User: How does a nanobody grip a helical surface where greasy side chains, which favor burial, sit beside polar ones that need hydrogen-bond partners? The target is a DUF7355 domain-containing protein from Kanagawavirus.

Target sequence: MFPKIQEVVDVVFRQVLSNHIRQKLDSSVEAKIHAEVTGVLNIMYGDFVERVEIKHTSFTSYIEVHFNAEDPYIVWVEFDLTTATSSKGFI

Starting nanobody: EVQLQESGGGLVQAGGSLRLSCAASGSLASVLAVGWYRQAPGKQREVVAVITNTGITVYVDSVKGRFTISRDNAKNTVYLQMNSLKPEDTAVYYCNVQRSVDPGDQEWGKGTLVTVSS

In silico complex, binder last:
Amino acid sequence: MFPKIQEVVDVVFRQVLSNHIRQKLDSSVEAKIHAEVTGVLNIMYGDFVERVEIKHTSFTSYIEVHFNAEDPYIVWVEFDLTTATSSKGFI
Amino acid sequence: EVQLQESGGGLVQAGGSLRLSCAASGSLASVLAVGWYRQAPGKQREVVAVITNTGITVYVDSVKGRFTISRDNAKNTVYLQMNSLKPEDTAVYYCNVQRSVDPGDQEWGKGTLVTVSS
Repeated sequence: MFPKIQEVVDVVFRQVLSNHIRQKLDSSVEAKIHAEVTGVLNIMYGDFVERVEIKHTSFTSYIEVHFNAEDPYIVWVEFDLTTATSSKGFI
Repeated sequence: EVQLQESGGGLVQAGGSLRLSCAASGSLASVLAVGWYRQAPGKQREVVAVITNTGITVYVDSVKGRFTISRDNAKNTVYLQMNSLKPEDTAVYYCNVQRSVDPGDQEWGKGTLVTVSS
């Protein structure tokens, strides 16, 4: 079934990121989040998931989920583990 | 390579409970995630629940509050506790391991039949 954007966002925030609130985002925590998001999405949407990336700017972090479809698209989720805040987008 | 064997299926009356087991021939501690799926006659296989190697659990809406996925790494086994069973839960239940971030790097079990009578 084609992934619904809101379901992807819910997995990323409610099922994965919420378990890391107030952890310091170092390379170990980042690797855990990456593996957790990838493992859940591969089981739920395996035929559609191309890759998961975690990226950083000077001020924020975000997770990109790349879906391989005839019209490929990316769901991104901006997050901050210290304040339990998040925002989302897609392209 | 990880070989998987499901067990615990059977016939149960509606409202009853069953516990399914998925025993692995290799270590589950290093796999990325384990999923339970089900396939009812004439329907597509669908995901039911997921557990990651760090203990994150995800459920589809139709089983939330009724089913619980868990794992015992010492026994290399993943469980699906199914409570408040309904006839619509009747299906062959399969476990699947995702060994890595590569979606094709997976193994399936052979399945165990669950029949819920009304």

Advisor: It has to match both shape and chemistry. At the start, binder Val50, Ile56 and Val58 of CDR2 together cover target Gln15, Val16, Glu36, Val40, Ile43 and Met44, while CDR1 and CDR3 lie along the stretch from target Ala35 to Ile43. Numbering is sequential along each chain, not an antibody scheme. All structures and binding effects here are computed, not measured.

User: Will the binder changes p.Val50Gly and p.Ile56Leu let it engage the target more strongly?

Advisor: No, far less strongly, the predictions say. In the parent sequence, the best design so far, Val50 rests against target Val40 and Ile43, and Ile56 against target Gln15, Val16 and Glu36. The variant has no reliable pose. Glycine may leave a hydrophobic gap, but leucine could also be responsible.

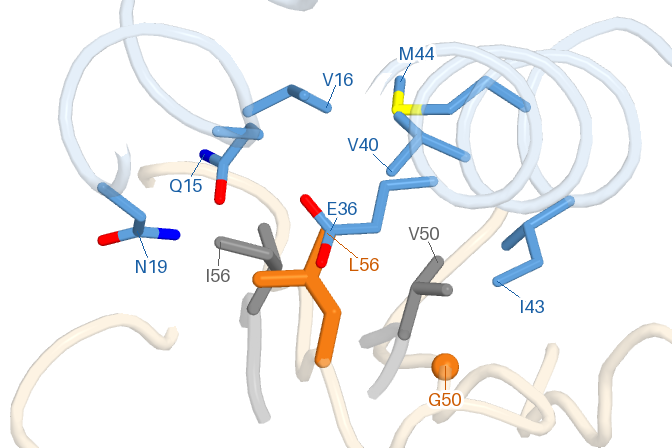
Binder p.Val50Gly and p.Ile56Leu near target Gln15, Val16, Val40 and Ile43, with old side chains gray, new ones orange and target residues blue. Each close-up shows one of several predicted models, with close polar atoms joined by dashes; some don't hold up in repeat predictions, and the text doesn't count them.

User: Should p.Ile56Leu with p.Val58Ala go into the affinity-maturation round?

Advisor: No; the pair is predicted to undermine binding severely. Binder Val58 touches target Gln15, Val40 and Met44, which alanine may be too short to reach. The pose is again uncertain, and leucine at 56 is common to both trials.

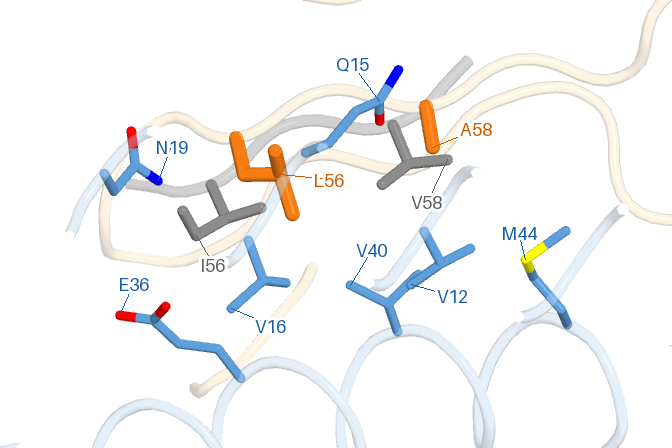
Binder p.Ile56Leu and p.Val58Ala near target Gln15, Val40 and Met44.

User: Good or bad for binding: p.Ile56Gln with p.Val101His?

Advisor: Bad, in the model, and the binder docks differently. Gln56 exchanges isoleucine's contacts for target Val40. In CDR3, Val101 touches target Thr38 and makes a backbone hydrogen bond to target Asn42; His101 instead bonds to the backbone of target Ile43 and lies against Met44, Tyr45 and Gly46. The new contacts apparently fail to replace the old.

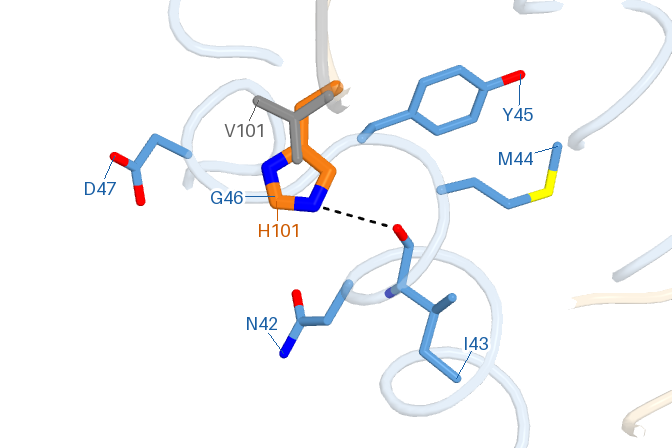
Binder p.Val101His near target Ile43, Met44, Tyr45 and Gly46, with the old binder laid onto the new pose.

User: How do p.Leu32Ile and p.Thr54Ser affect the thermodynamic favorability of binding?

Advisor: It is predicted to go up, so both enter the parent sequence. Ile32 in CDR1 meets target Ala35 and Gly39, as leucine does. Ser54 keeps threonine's hydrogen bond to target Glu36 without the accompanying packing, and binder Pro103 loses its packing against target Asn42. These contacts do not explain the gain, and neither change can take sole credit.

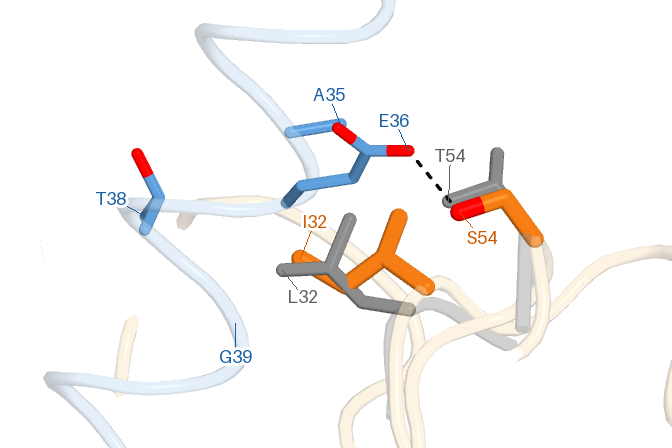
Binder p.Leu32Ile and p.Thr54Ser near target Ala35, Glu36 and Gly39.

User: Is binding stronger or weaker with p.Ile32Val and p.Ser100Arg?

Advisor: Much weaker, as modelled, with no dependable pose. Valine offers one carbon less to target Ala35 and Gly39, while arginine adds bulk and charge where binder Ser100 only grazes target Asn42. Either could unsettle the fit.

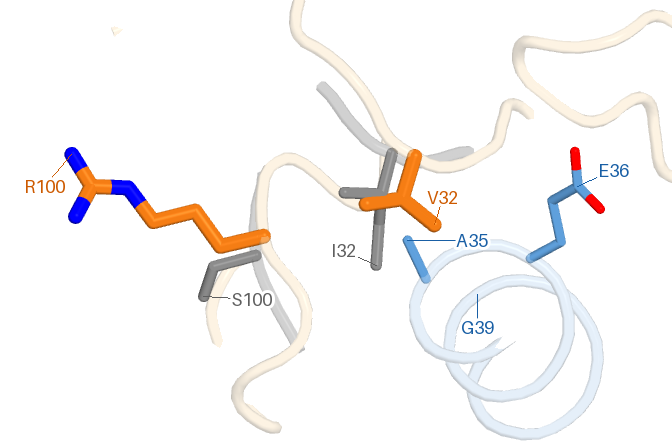
Binder p.Ile32Val and p.Ser100Arg, with target Ala35, Glu36 and Gly39.

User: If the binder carried p.Ile56Leu and p.Ser100Ala, would its binding get stronger?

Advisor: No, it is expected to weaken sharply. Leu56 keeps target Gln15 and Val16 but loses Glu36, against which binder Ser54 now rests. Ala100, like serine, just brushes target Asn42. Leucine's different branching may suit position 56 poorly, though it is never tested alone.

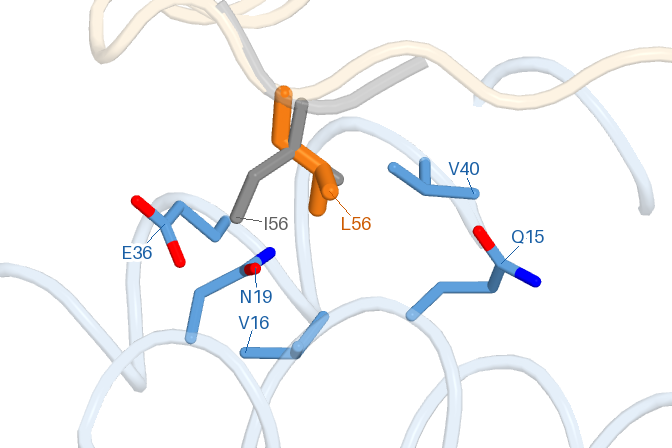
Binder p.Ile56Leu near target Gln15, Val16 and Glu36.

User: Will p.Val101Leu and p.Asp102Asn let the binder engage more strongly?

Advisor: No, the predicted grip is far weaker. Val101 in the parent sequence touches target His34 and Thr38; Leu101 touches Ala35 and Thr38 and loses the backbone bond to Asn42. Asn102 gives up aspartate's marginal contact with target Asn42, and binder Ile32 leaves target Ala35 and Gly39. A displaced CDR3 may be disturbing CDR1.

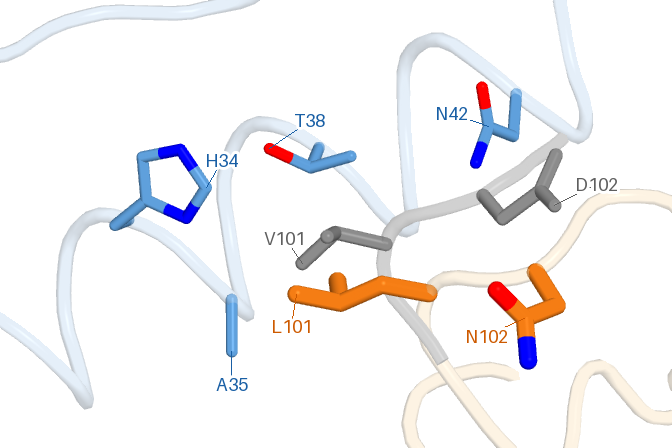
Binder p.Val101Leu and p.Asp102Asn near target His34, Ala35, Thr38 and Asn42.

User: Should p.Ala33Arg and p.Pro103Leu go into affinity maturation?

Advisor: No; they seem to undermine predicted binding badly, leaving the pose unresolved. Binder Ala33 sits against target Gly39, a close approach that probably leaves little room for arginine. Pro103 hardly meets target Asn42, but replacing it could loosen CDR3.

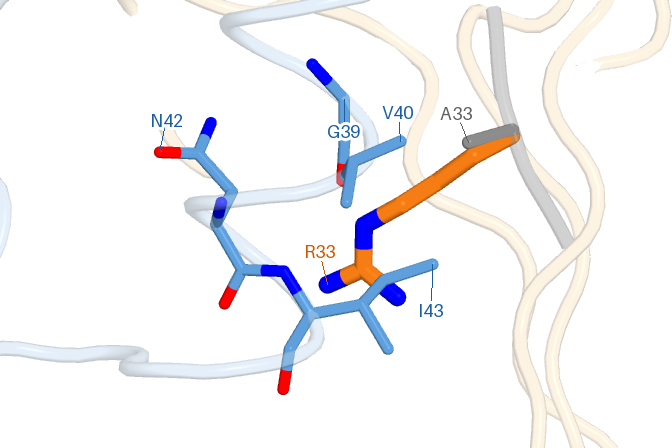
Binder p.Ala33Arg near target Gly39 and Ile43, with the variant laid onto the earlier design's pose.

User: Are p.Gly35Asn and p.Asn96Ser good or bad for binding?

Advisor: Very bad, by prediction. Both binder positions, in CDR1 and CDR3, originally skim target Ile43. Asn35 now presses against it, while Ser96 has no lasting contact. Binder Ser54 gains a backbone bond to target Glu36, but binder Ile32 and Ala33 lose target Gly39, and binder Val50 loses target Val40. The added bulk may prop the surfaces apart.

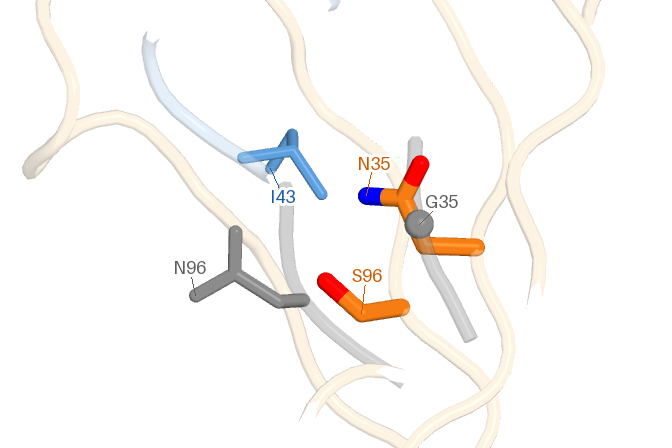
Binder p.Gly35Asn and p.Asn96Ser near target Ile43.

User: What do p.Ser54Arg and p.Ser100Asn do to the favorability of binding?

Advisor: It falls steeply in the calculation, and no credible pose emerges. Arginine could in principle pair with target Glu36, but may be too long to replace serine's short hydrogen bond. The effect of Asn100, at a position on the fringe of target Asn42, cannot be separated.

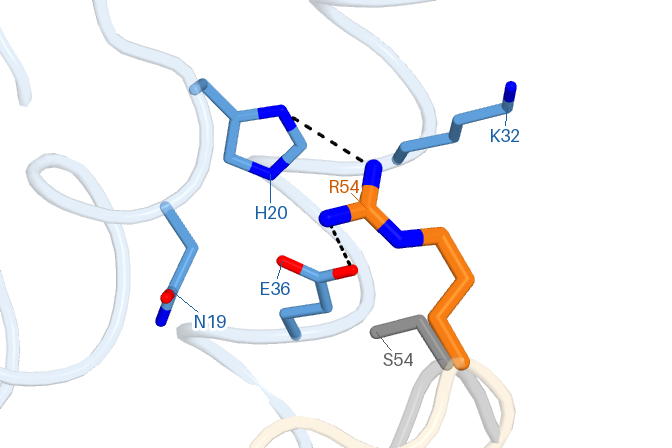
Binder p.Ser54Arg near target Asn19, Lys32 and Glu36.

User: Stronger or weaker binding with p.Gln98Ser and p.Val101Gln?

Advisor: Far weaker, as predicted. In CDR3, Ser98 trades glutamine's packing against target Asn42 for a hydrogen bond and keeps target Ile43. Gln101 keeps target His34 and Thr38 but loses the backbone bond to Asn42. Despite new contacts elsewhere, binder Ile32, Ile56 and Val58 lose target Ala35, Gln15 and Met44, respectively. Every replacement of Val101 so far loses that backbone bond, suggesting valine helps position the loop.

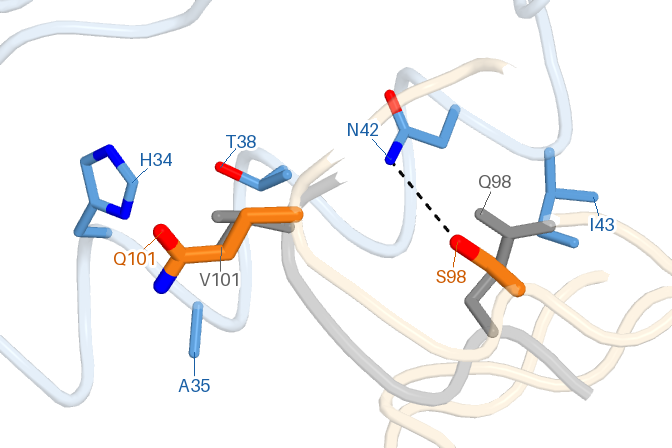
Binder p.Gln98Ser and p.Val101Gln near target His34, Thr38, Asn42 and Ile43.

User: If the binder carried p.Ile56Ala and p.Ser100Thr, would binding get stronger?

Advisor: Yes, it is predicted to strengthen, and both join the parent sequence. Where Ile56 meets target Gln15, Val16 and Glu36, Ala56 meets Val11, Val12 and Gln15. Binder Thr52 and Asn53 gain hydrogen bonds to target Glu36 and Lys32, respectively, and framework Val47 reaches target Phe2, although binder Val101 loses target His34. The smaller side chain plausibly lets CDR2 settle closer. Thr100 has no persistent target contact but could contribute indirectly.

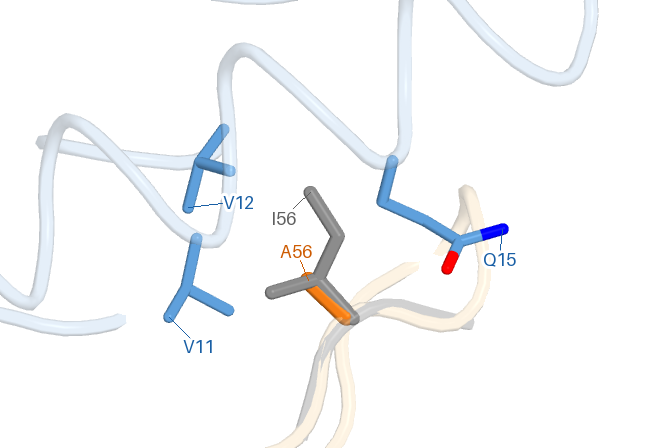
Binder p.Ile56Ala near target Val11, Val12 and Gln15, with the old binder laid onto the new pose.

User: Will p.Ser54Ala and p.Val58Arg let the binder engage more strongly?

Advisor: No, far less strongly in the model, which finds no trustworthy pose. Ser54 now makes backbone hydrogen bonds with target Gln15, Asn19 and Glu36, touches Val16, and has a side-chain bond to Glu36 that alanine cannot make. Arginine puts charge where Val58 meets the nonpolar target residues Pro3, Val40 and Met44. Both changes look costly.

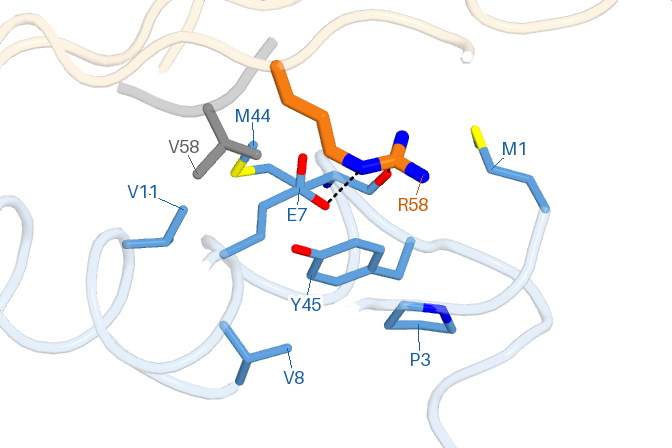
Binder p.Val58Arg near target Pro3, Val8, Val11 and Met44.

User: Should p.Asn53Ser and p.Val58Ile go into affinity maturation?

Advisor: Optional; predicted binding seems about the same, and the parent sequence stays. Binder position 53 switches its hydrogen bond from target Lys32 to Glu36. Ile58 keeps valine's contacts and adds target Val8 and Val11, while binder Val50 loses target Val40. Gains and losses may cancel.

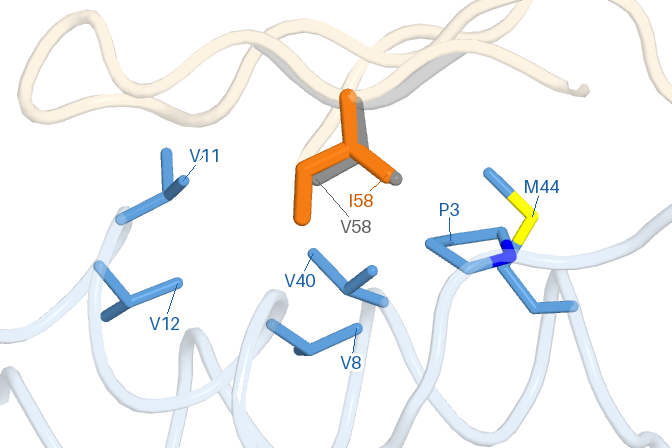
Binder p.Val58Ile near target Pro3, Val8, Val11, Val40 and Met44.

User: Good or bad for binding: p.Ser54Leu with p.Asn96His?

Advisor: Bad, as computed. Leu54 touches target His20, Lys32 and Glu36, with backbone bonds to His20 and Glu36, but loses serine's side-chain bond and its links to target Gln15 and Asn19. His96 contacts target Ile43 more fully than asparagine does. CDR2 gains other contacts, yet binder Val47, Asn53 and Ala56 lose target Phe2, Lys32 and Val11, respectively. Bulk probably shifts the loop.

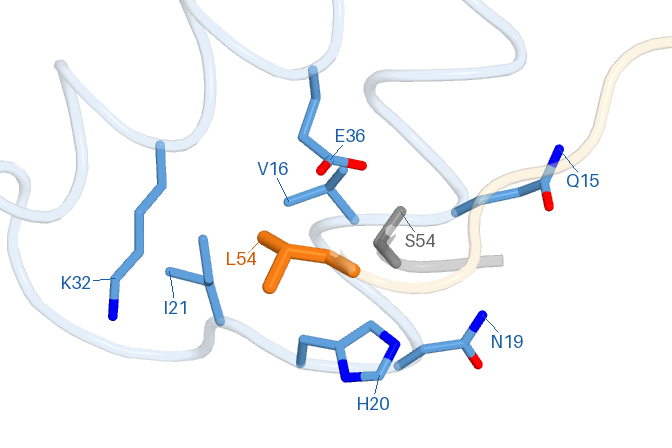
Binder p.Ser54Leu near target Gln15, Asn19, His20, Lys32 and Glu36.

User: How do p.Ala33Arg and p.Ala56Pro affect the favorability of binding?

Advisor: Predicted favorability drops sharply, and the pose is uncertain. Arginine again replaces a small binder residue near target Gly39 and Ile43. Proline removes a backbone NH and constrains CDR2 where Ala56 meets target Val11, Val12 and Gln15. Since Arg33 also appears in an earlier losing trial, proline's share is unclear.

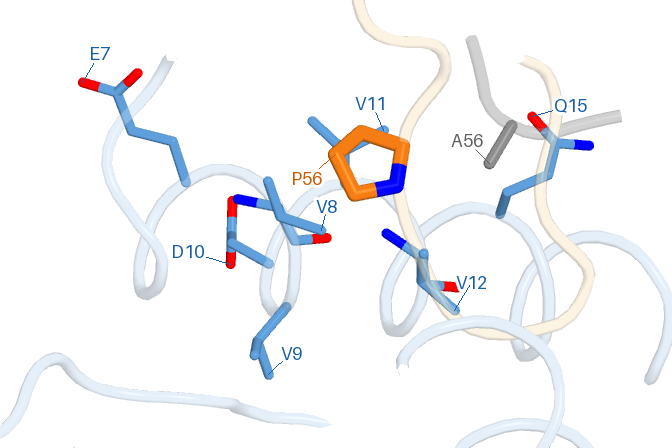
Binder p.Ala56Pro near target Val11, Val12 and Gln15, with the variant laid onto the earlier design's pose.

User: Which word fits binding with p.Ser54Lys and p.Val58Trp, stronger or weaker?

Advisor: Weaker, by a wide predicted margin. Lys54 touches target Glu36 but keeps none of serine's hydrogen bonds. Trp58 reaches target Val8, Val11 and Val12 and retains Met44, but loses Pro3 and Val40. Binder Val47 also loses target Phe2 and Ile43, and binder Val50 loses target Met44. The large side chains seem to wedge the interface open.

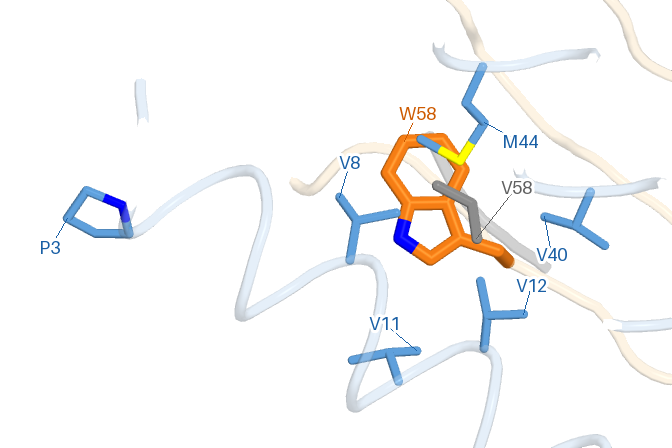
Binder p.Ser54Lys and p.Val58Trp, with target Pro3, Val8, Val11, Val12, Val40 and Met44.

User: Which design is best overall?

Advisor: The one carrying p.Leu32Ile, p.Thr54Ser, p.Ile56Ala and p.Ser100Thr. It is predicted to bind far better than the starting nanobody, with moderate confidence in its interface.

Final sequence: EVQLQESGGGLVQAGGSLRLSCAASGSLASVIAVGWYRQAPGKQREVVAVITNSGATVYVDSVKGRFTISRDNAKNTVYLQMNSLKPEDTAVYYCNVQRTVDPGDQEWGKGTLVTVSS

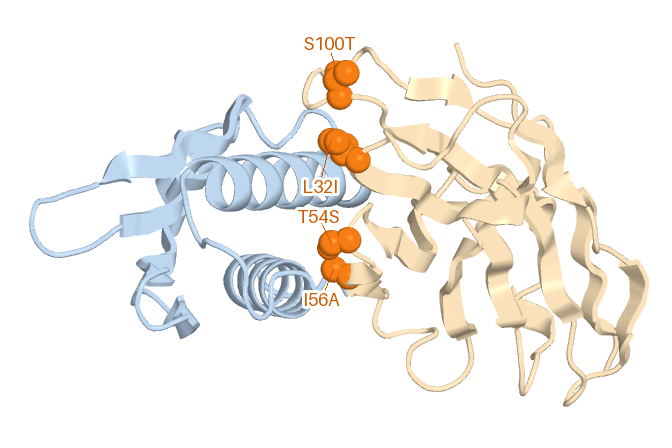
The whole final complex, with the target pale blue, the binder pale orange and side chains that differ from the start as orange spheres.

User: What does this target want from a binder?

Advisor: The changes come in pairs, so preferences at single positions are inferences. The predictions favor a compact CDR2, with a small hydroxyl side chain at binder position 54 for target Glu36 and alanine at 56 against target Val11, Val12 and Gln15. Binder Thr52 and Asn53 add hydrogen bonds to target Glu36 and Lys32.

They also favor medium-sized aliphatic side chains at binder positions 47, 50 and 58, covering target Phe2, Pro3, Val40, Ile43 and Met44; isoleucine appears tolerable at 58. Binder Ile32 meets target Ala35, Tyr37 bonds to the backbone of target Ile43, and Gln98 and Val101 hold target Asn42.

The predictions argue against bulk at binder positions 33, 35 and 54, even when its charge looks complementary, and against leucine at 56 or replacing Val101. They likewise disfavor shrinking the valines at 50 and 58, or putting a charged or very large side chain at 58.